# Antibody Fv substitutions at the interface with a PH domain-containing protein

The target was a PH domain-containing protein from Pseudomonadota.

Target sequence: MENEEMMIHVRFAPDGTVVKISECPSELSTQQWFNLLASSTTDHYETLSGGRALFRLPKQQVDQLKSSAA

Starting Fv, with heavy (HC) and light (LC) chains each numbered sequentially: VH: QVQLVQSGAEVKKPGSSVKVSCKASGYTFSSYSIEWVRQAPGQGLEWMGIIDLYEGDIDYNQRFKGRVTITADESTSTAYMELSSLRSEDTAVYYCAREQPRRGTALALWGQGTLVTVSS VL: DIVMTQTPLSLSVTPGQPASISCRSSQSLDGKYLKGYLHWYLQKPGQSPQLLIYEVSNRFSGVPDRFSGSGSGTDFTLKISRVEAEDVGVYYCMQALQFPLTFGQGTKLEIK

The predicted pose of the binder on its target:
């Protein structure tokens, strides 16, 4: 079965606080969503300039993580 | 061959605008960010802004107080930087550069530079 | 803005001798989830800048092993173990941790 990839974009304040994160479930804060994603993978996280990052994950994995938060 | 090719040198009068182009080739344009850096004669490097072509996000150096506009045309694989209300202090070489996600917040690929001279 | 301060601003080196350039940031470039935000560039006379060292200590493709980078926090160093004539130019450090991205003032390297 083919897995679609999904990108979860993150923006940090200089102190490392998550100030924006895409696809955040309504049940979680932005920090809780980031923590869940970060604990779920070590090798799908990419750093970008200016306090930006992304998680590049299969859509099915993202959907499972969202469901676990409900 | 992966490269960034910029438009030619320009001479402008104070108060006018300049639009510098940066044509990308040899890679998937929409997969990378393009950044703009300038260098006044005999001076160091100054970052102007970035366009993230994947998300379309743009961030500017606020020192330009809204005078800089960065755009892109995906159909021609070309990024643009427009600087308005030009002053003599804007005389500089303007570079585009490509940031690589994941392995690089670093600027690994640079255009050849475009000299913009602002004089009356 | 993060201010990047290079020392020295100018270096005159006899060929074959070592050189060392310091770069200091006004705040730590270390982050809990963000790593490797200090880079070094060389601008040879009449050329565009070129990437030399990325993420503190990694040599970019084609960069000779006489170049090395080190540091953490606010203090970073570029070293050239044996300077050659082709190494002349201006060296810049750059932080990419937060916008605006900022460069050091540059260190001009000349052959004595």
């Amino acid at each position: 079965m083919e897995n679609e990839e999904m990108m979860i974009h993150v923006r940090f304040a200089p102190d490392g606080t998550v100030v924006k994160i895409s696809e955040c479930p309504s049940e979680l804060s932005t920090q809780q969503w980031f923590n869940l994603l970060a604990s779920s993978t070590t090798d799908h996280y990419e750093t970008l300039s200016g306090g930006r990052a992304l998680f590049r994950l299969p859509k099915q994995q993202v959907d499972q993580l969202k469901s676990s938060a409900a | 061959q992966v490269q960034l090719v910029q438009s030619g040198a320009e001479v402008k009068k104070p108060g006018s605008s300049v639009k510098v182009s940066c044509k990308a080739s040899g890679y998937t344009f929409s997969s990378y960010s393009i950044e703009w850096v300038r260098q006044a004669p005999g001076q160091g490097l100054e970052w102007m802004g970035i366009i993230d072509l994947y998300e379309g996000d743009i961030d500017y150096n606020q020192r330009f107080k809204g005078r800089v506009t960065i755009t892109a045309d995906e159909s021609t694989s070309t990024a643009y930087m427009e600087l308005s209300s030009l002053r003599s202090e804007d005389t500089a070489v303007y570079y585009c550069a490509r940031e690589q996600p994941r392995r690089g917040t670093a600027l690994a690929l640079w255009g050849q530079g475009t000299l913009v001279t602002v004089s009356s | 803005d993060i201010v990047m301060t290079q020392t020295p601003l100018s270096l005159s080196v006899t060929p074959g001798q070592p050189a060392s350039i310091s770069c200091r940031s006004s705040q730590s470039l270390d982050g809990k989830y963000l790593k490797g935000y200090l880079h070094w560039y060389l601008q040879k006379p009449g050329q565009s800048p070129q990437l030399l060292i990325y993420e503190v200590s990694n040599r970019f493709s084609g960069v000779p092993d006489r170049f090395s980078g080190s540091g953490s926090g606010t203090d970073f160093t570029l070293k050239i173990s044996r300077v050659e004539a082709e190494d002349v130019g201006v060296y810049y450090c750059m932080q990419a941790l937060q916008f605006p991205l900022t460069f050091g003032q540059g260190t001009k390297l000349e052959i004595k």

All structures and binding effects were computed rather than measured, and may be mistaken.

## CDR-H2, CDR-H3 and CDR-L3

The first design combined HC I50Q, HC D59W and LC F99R, and was predicted to bind more weakly than the starting Fv, which remained the reference. Originally, HC D59 formed a salt bridge with target R11, LC F99 lay against target S49, G50 and R52, and HC I50 grazed R52. The variant could not be placed reliably, so its contacts were unknown. Removing an acid and adding an arginine near target arginines may have been unfavorable.

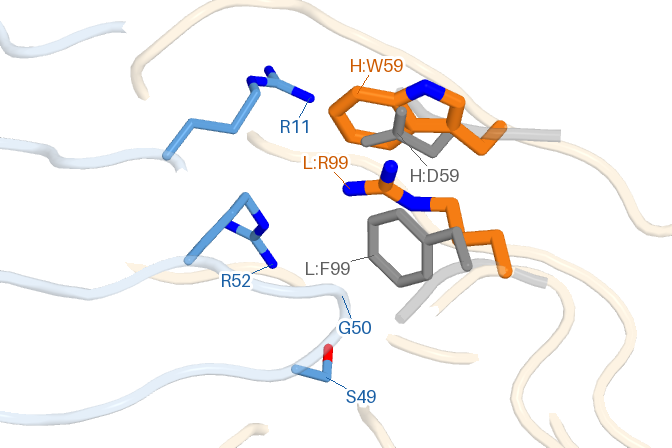
LC F99R and HC D59W, with old side chains in gray, new ones in orange, and target R11, S49, G50 and R52 in blue. Only one of the repeated predictions is pictured each time, with dashes for its possible hydrogen bonds; a bond that most other predictions lack is treated as absent in the text.

Together, HC T105G, LC K32E and LC A96S were predicted to boost binding. Glycine gave up the threonine's packing along target T47–S49 and a backbone hydrogen bond to S49, but HC E99 gained packing on target L48 and the HC G104 backbone bonded to target T47. LC S96 kept the alanine's contacts with target S49 and G50, while LC position 32 made no lasting contact in either form. The smaller residue may have let CDR-H3 settle against the target strand, although no substitution was isolated. This design became the reference.

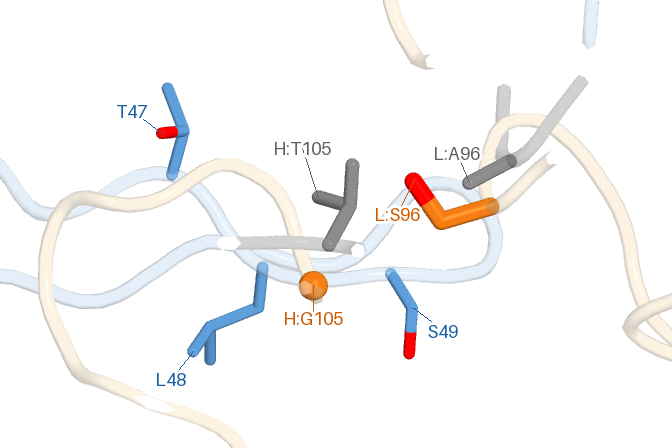
HC T105G and LC A96S beside target T47, L48 and S49.

Predicted binding was weaker with HC S31N, Y32F and P101I, which were not retained. Isoleucine packed against target E46, which proline had only brushed, while HC position 31 stayed marginal to target M7 and position 32 had no stable contact. Elsewhere, HC E55 gained a salt bridge with target K20, and HC R102 lost a hydrogen bond to the target D43 backbone. These mixed changes did not clearly explain the result.

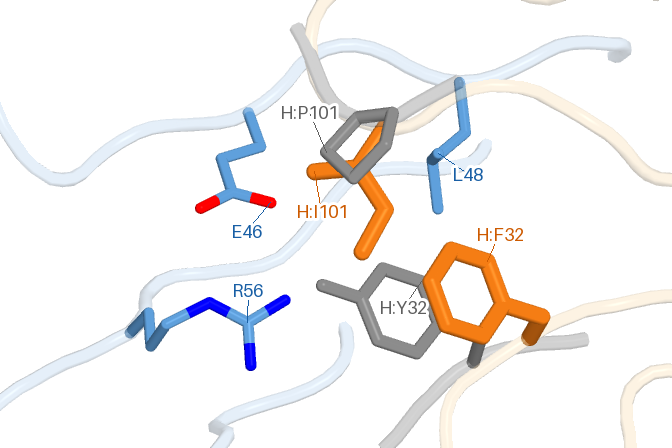
HC P101I and Y32F with target E46, L48 and R56.

## CDR-L1 and the target loops

A design carrying LC G31L, K35P and Y37A was predicted to bind more tightly and became the reference. The new leucine rested on target G16, a loop residue whose lack of a side chain leaves the backbone accessible. LC position 35 remained out of contact, and the alanine gave up only a glancing contact with target L48. Nearby, LC L34 gained packing on target F12 and G51, and LC Y33 exchanged packing on target Y45 for a backbone hydrogen bond. Added nonpolar contact and a reshaped CDR-L1 could both have contributed.

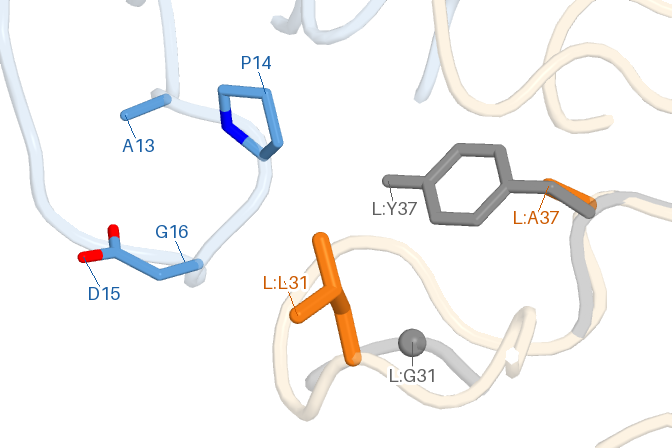
LC G31L and Y37A near target A13, P14, D15 and G16, with the old binder superimposed on the new pose.

## The heavy-chain side and neighboring CDR-L3

The combination of HC Y54F, HC D57G and LC F99L was predicted to be harmful and was set aside. HC F54 kept the tyrosine's contact with target H9 but traded M7 for L48, and glycine removed the aspartate's loose approach to target R11 and K20. LC L99 retained target G50 but lost S49, perhaps because leucine covers a flat surface less well than an aromatic ring. The separate effects were unresolved.

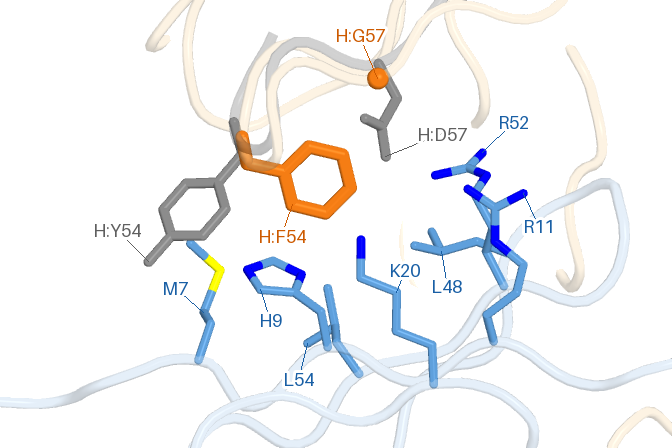
HC Y54F and D57G with target M7, H9, R11, K20 and L48.

HC D57E alone left predicted binding about the same and was not kept. The longer acid formed salt bridges with target R11 and K20, which aspartate had scarcely reached. The cost of desolvating and ordering these flexible charged groups may have offset their attraction.

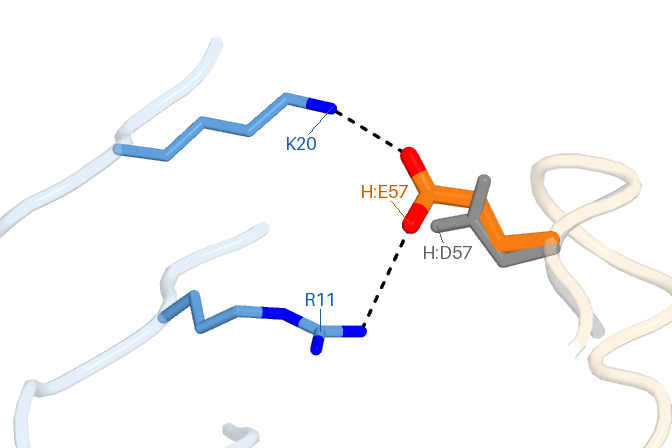
HC D57E beside target R11 and K20.

HC P101G was predicted to be harmless, with no gain to displace the reference. Proline had only skimmed target E46, T47 and L48, and glycine made no persistent contact, suggesting that the ring contributed little in this setting.

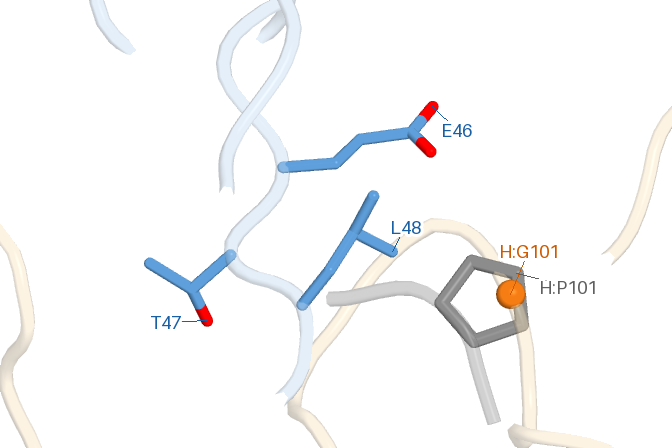
HC P101G alongside target E46, T47 and L48.

With HC E55I, predicted binding was essentially unchanged, and the reference stood. Isoleucine lay against target H9 as glutamate had, although HC G104 lost its backbone pairing with target T47. The histidine contact apparently did not require a negative charge.

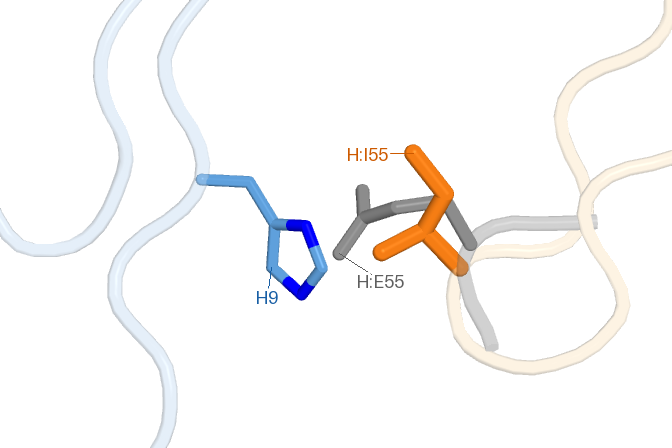
HC E55I next to target H9.

## The target's aromatic patch and the T47–R52 segment

LC Y33A, L34W and F99L were predicted to diminish binding greatly and were discarded. Alanine preserved the backbone hydrogen bond to target Y45 and contact with F12, but no longer reached the helix residue F34. Tryptophan kept the leucine's contacts with target F12, T47 and G51, added packing on L48 and R52, and bonded to the L48 backbone. LC L99 again lost target S49. Lost aromatic packing may have outweighed the new contacts, or the bulky tryptophan may itself have fitted poorly.

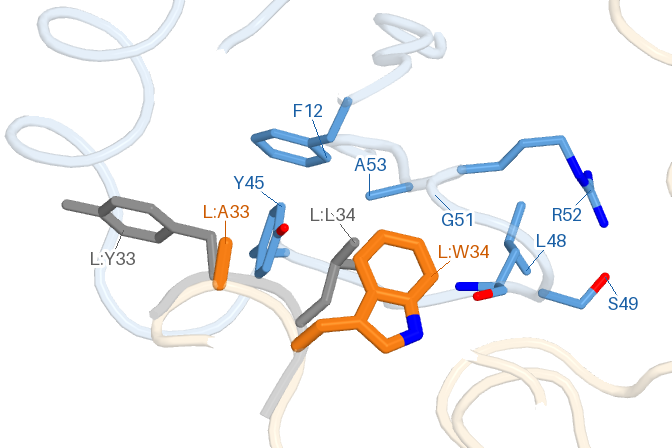
LC L34W and Y33A with target F12, Y45, L48, G51 and R52.

The design with HC D52Y, HC G104Y and LC Y33N was far less likely to bind, by the model, and was not adopted. At HC position 52, packing replaced the salt bridge to target R52, and at position 104 it replaced backbone hydrogen bonding to target T47. LC N33 lost the tyrosine's hold on target F12, F34 and Y45. HC E99 also lost its contacts with target L48 and the S49 backbone, and LC E55 its hydrogen bond to target T47. Both large predicted losses involved replacing LC Y33, which implicated its ring without isolating it.

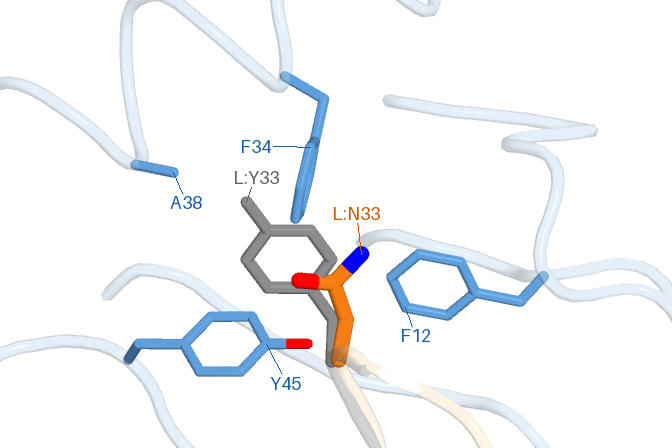
LC Y33N with target F12, F34, A38 and Y45.

## Loops facing the target strands

HC Y54W made little difference to predicted binding and was not carried forward. The indole retained packing on target M7 and H9, reached L48 and hydrogen-bonded to H9. HC P101 also gained contact with target L48, whereas HC G104 lost its backbone pairing with target T47. The broader contact thus brought no evident modelled advantage.

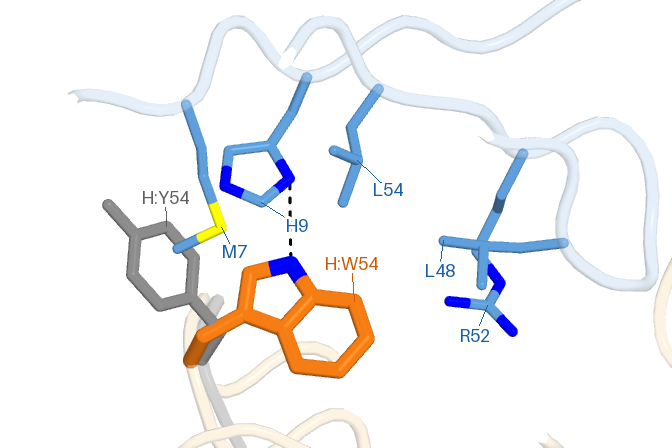
HC Y54W among target M7, H9, L48, R52 and L54.

HC Y54R, R103D and G104K were jointly predicted to be harmless, leaving the reference in place. Arginine packed on target M7 and L48 but left H9 and brought positive charge near target R52 and R56. HC D103 lost a faint contact with target T47, and hydrogen bonds to T47 from HC position 104 and LC E55 disappeared. The contacts did not explain why these apparently unfavorable changes were tolerated.

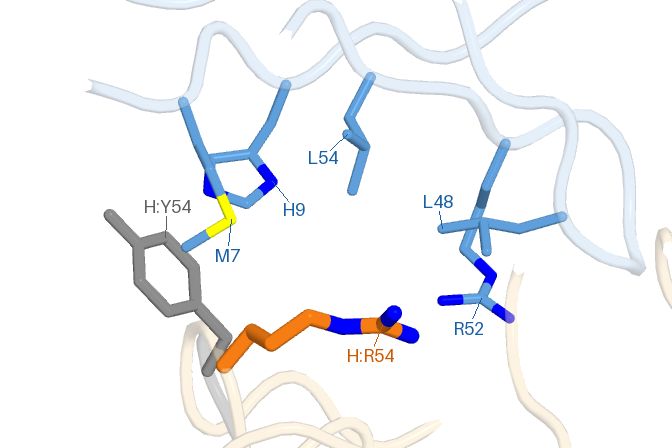
HC Y54R with target M7, H9, L48, R52 and L54.

Introducing HC G105K, LC E55R and LC L97V weakened predicted binding, so none was kept. Lysine lost the glycine's light contact with target T47–S49, and arginine lost the glutamate's hydrogen bond to T47. Valine preserved the backbone bond to target G51. Also lost were the HC R102 salt bridge to target E46, HC G104 backbone pairing with target T47, and LC L31 packing on target G16, although HC P101 gained target L48. The long, positive side chains may have displaced neighboring loops.

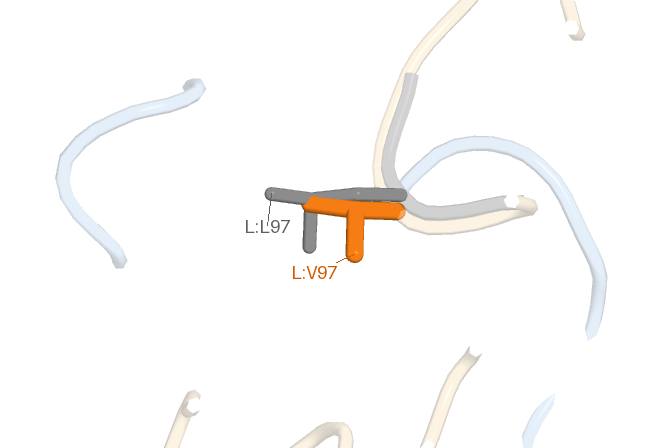
LC L97V, with no target residue near enough to be drawn.

The single substitution HC R102G was predicted to be helpful and entered the reference. Arginine had packed and formed a salt bridge with target E46 and bonded to the D43 backbone. Glycine kept only the backbone pairing with target T47, while HC P101 gained packing on target L48. Glycine's flexibility or small size may have let CDR-H3 follow the strand with less strain, outweighing the lost side-chain contacts.

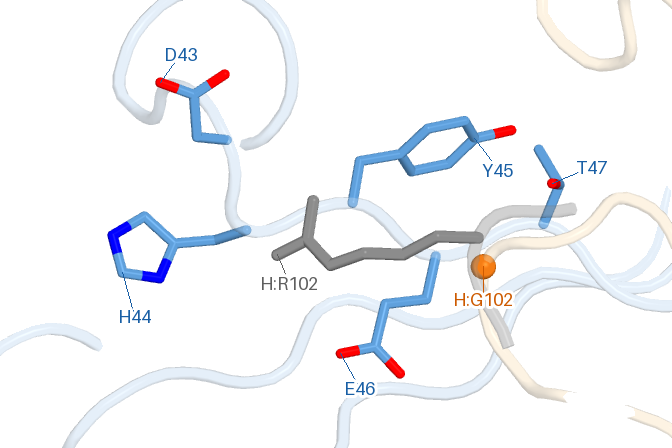
HC R102G along target D43, H44, Y45, E46 and T47.

A design with HC D57E, HC G105S and LC S96A was predicted to bind more weakly and was rejected. HC D57 already formed salt bridges with target R11 and K20 in this reference, so glutamate added none, and LC A96 kept the serine's contacts. HC S105 packed on target L48 and S49, and HC E35 gained a hydrogen bond to S49, but HC G102 and G104 each lost backbone hydrogen bonding to target T47. As with threonine and lysine, a side chain at HC position 105 may have disturbed the loop's fit, although an effect of the other substitutions could not be excluded.

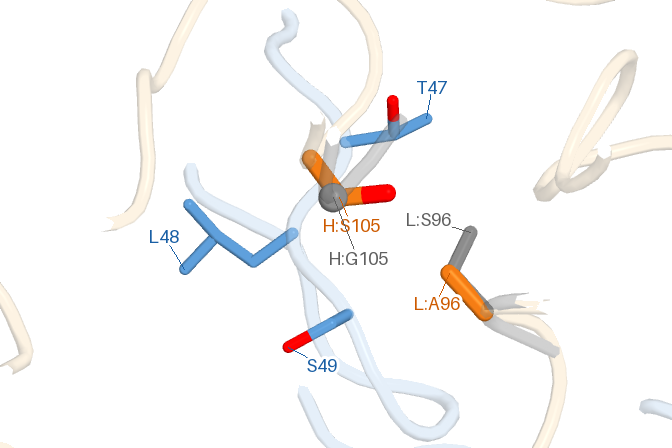
LC S96A and HC G105S near target T47, L48 and S49.

HC E55V was predicted to be neutral and was not retained. Valine maintained packing on target H9, while LC F99 lost contact with target R52. Like isoleucine, it suggested that a nonpolar side chain sufficed here.

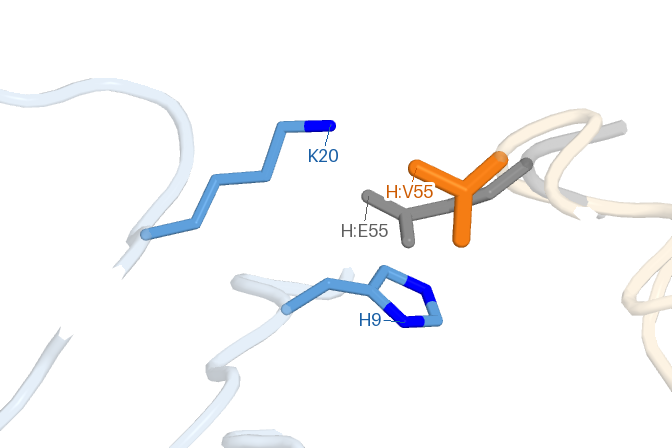
HC E55V with target H9 and K20.

## The whole interface

The best design carried HC R102G and T105G with LC G31L, K32E, K35P, Y37A and A96S. It was predicted to bind far more tightly than the starting Fv, although its interface was modelled with only moderate confidence.

Final Fv: VH: QVQLVQSGAEVKKPGSSVKVSCKASGYTFSSYSIEWVRQAPGQGLEWMGIIDLYEGDIDYNQRFKGRVTITADESTSTAYMELSSLRSEDTAVYYCAREQPGRGGALALWGQGTLVTVSS VL: DIVMTQTPLSLSVTPGQPASISCRSSQSLDLEYLPGALHWYLQKPGQSPQLLIYEVSNRFSGVPDRFSGSGSGTDFTLKISRVEAEDVGVYYCMQSLQFPLTFGQGTKLEIK

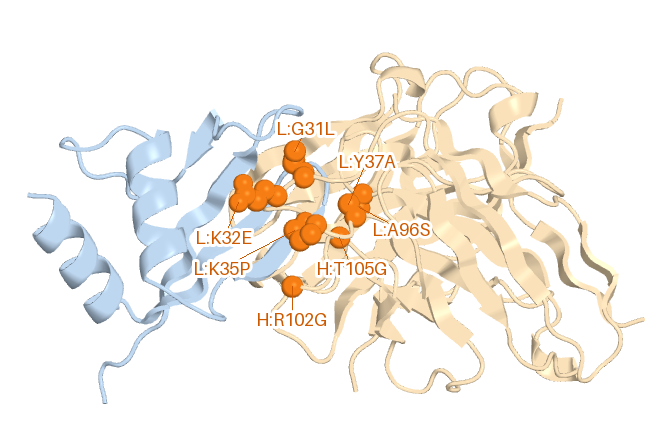
The final complex, with the target in pale blue, the binder in pale orange and side chains that differ from the start as orange spheres.

Overall, the predictions favored close backbone contact along target T47–G51. Glycines at HC 102, 104 and 105 suited this segment, with only G102 supported by an isolated substitution and G104 replaceable in one combination. The LC S96 and L97 backbones paired with target G50 and G51. Acids at HC 52 and 99 met target R52, and those at HC 57 and 59 met the basic patch of target R11 and K20. The favored light chain placed aromatic Y33 on target F12 and F34, aromatic F99 over target S49 and G50, and leucines at 31 and 34 against target G16 and F12, respectively.

HC positions 54, 55 and 101 tolerated some variation, and extra contacts alone did not ensure stronger predicted binding. The predictions disfavored combinations that removed the rings of LC Y33 or F99, replaced the acids facing target R11 and R52 with uncharged residues, or restored a side chain at HC 105.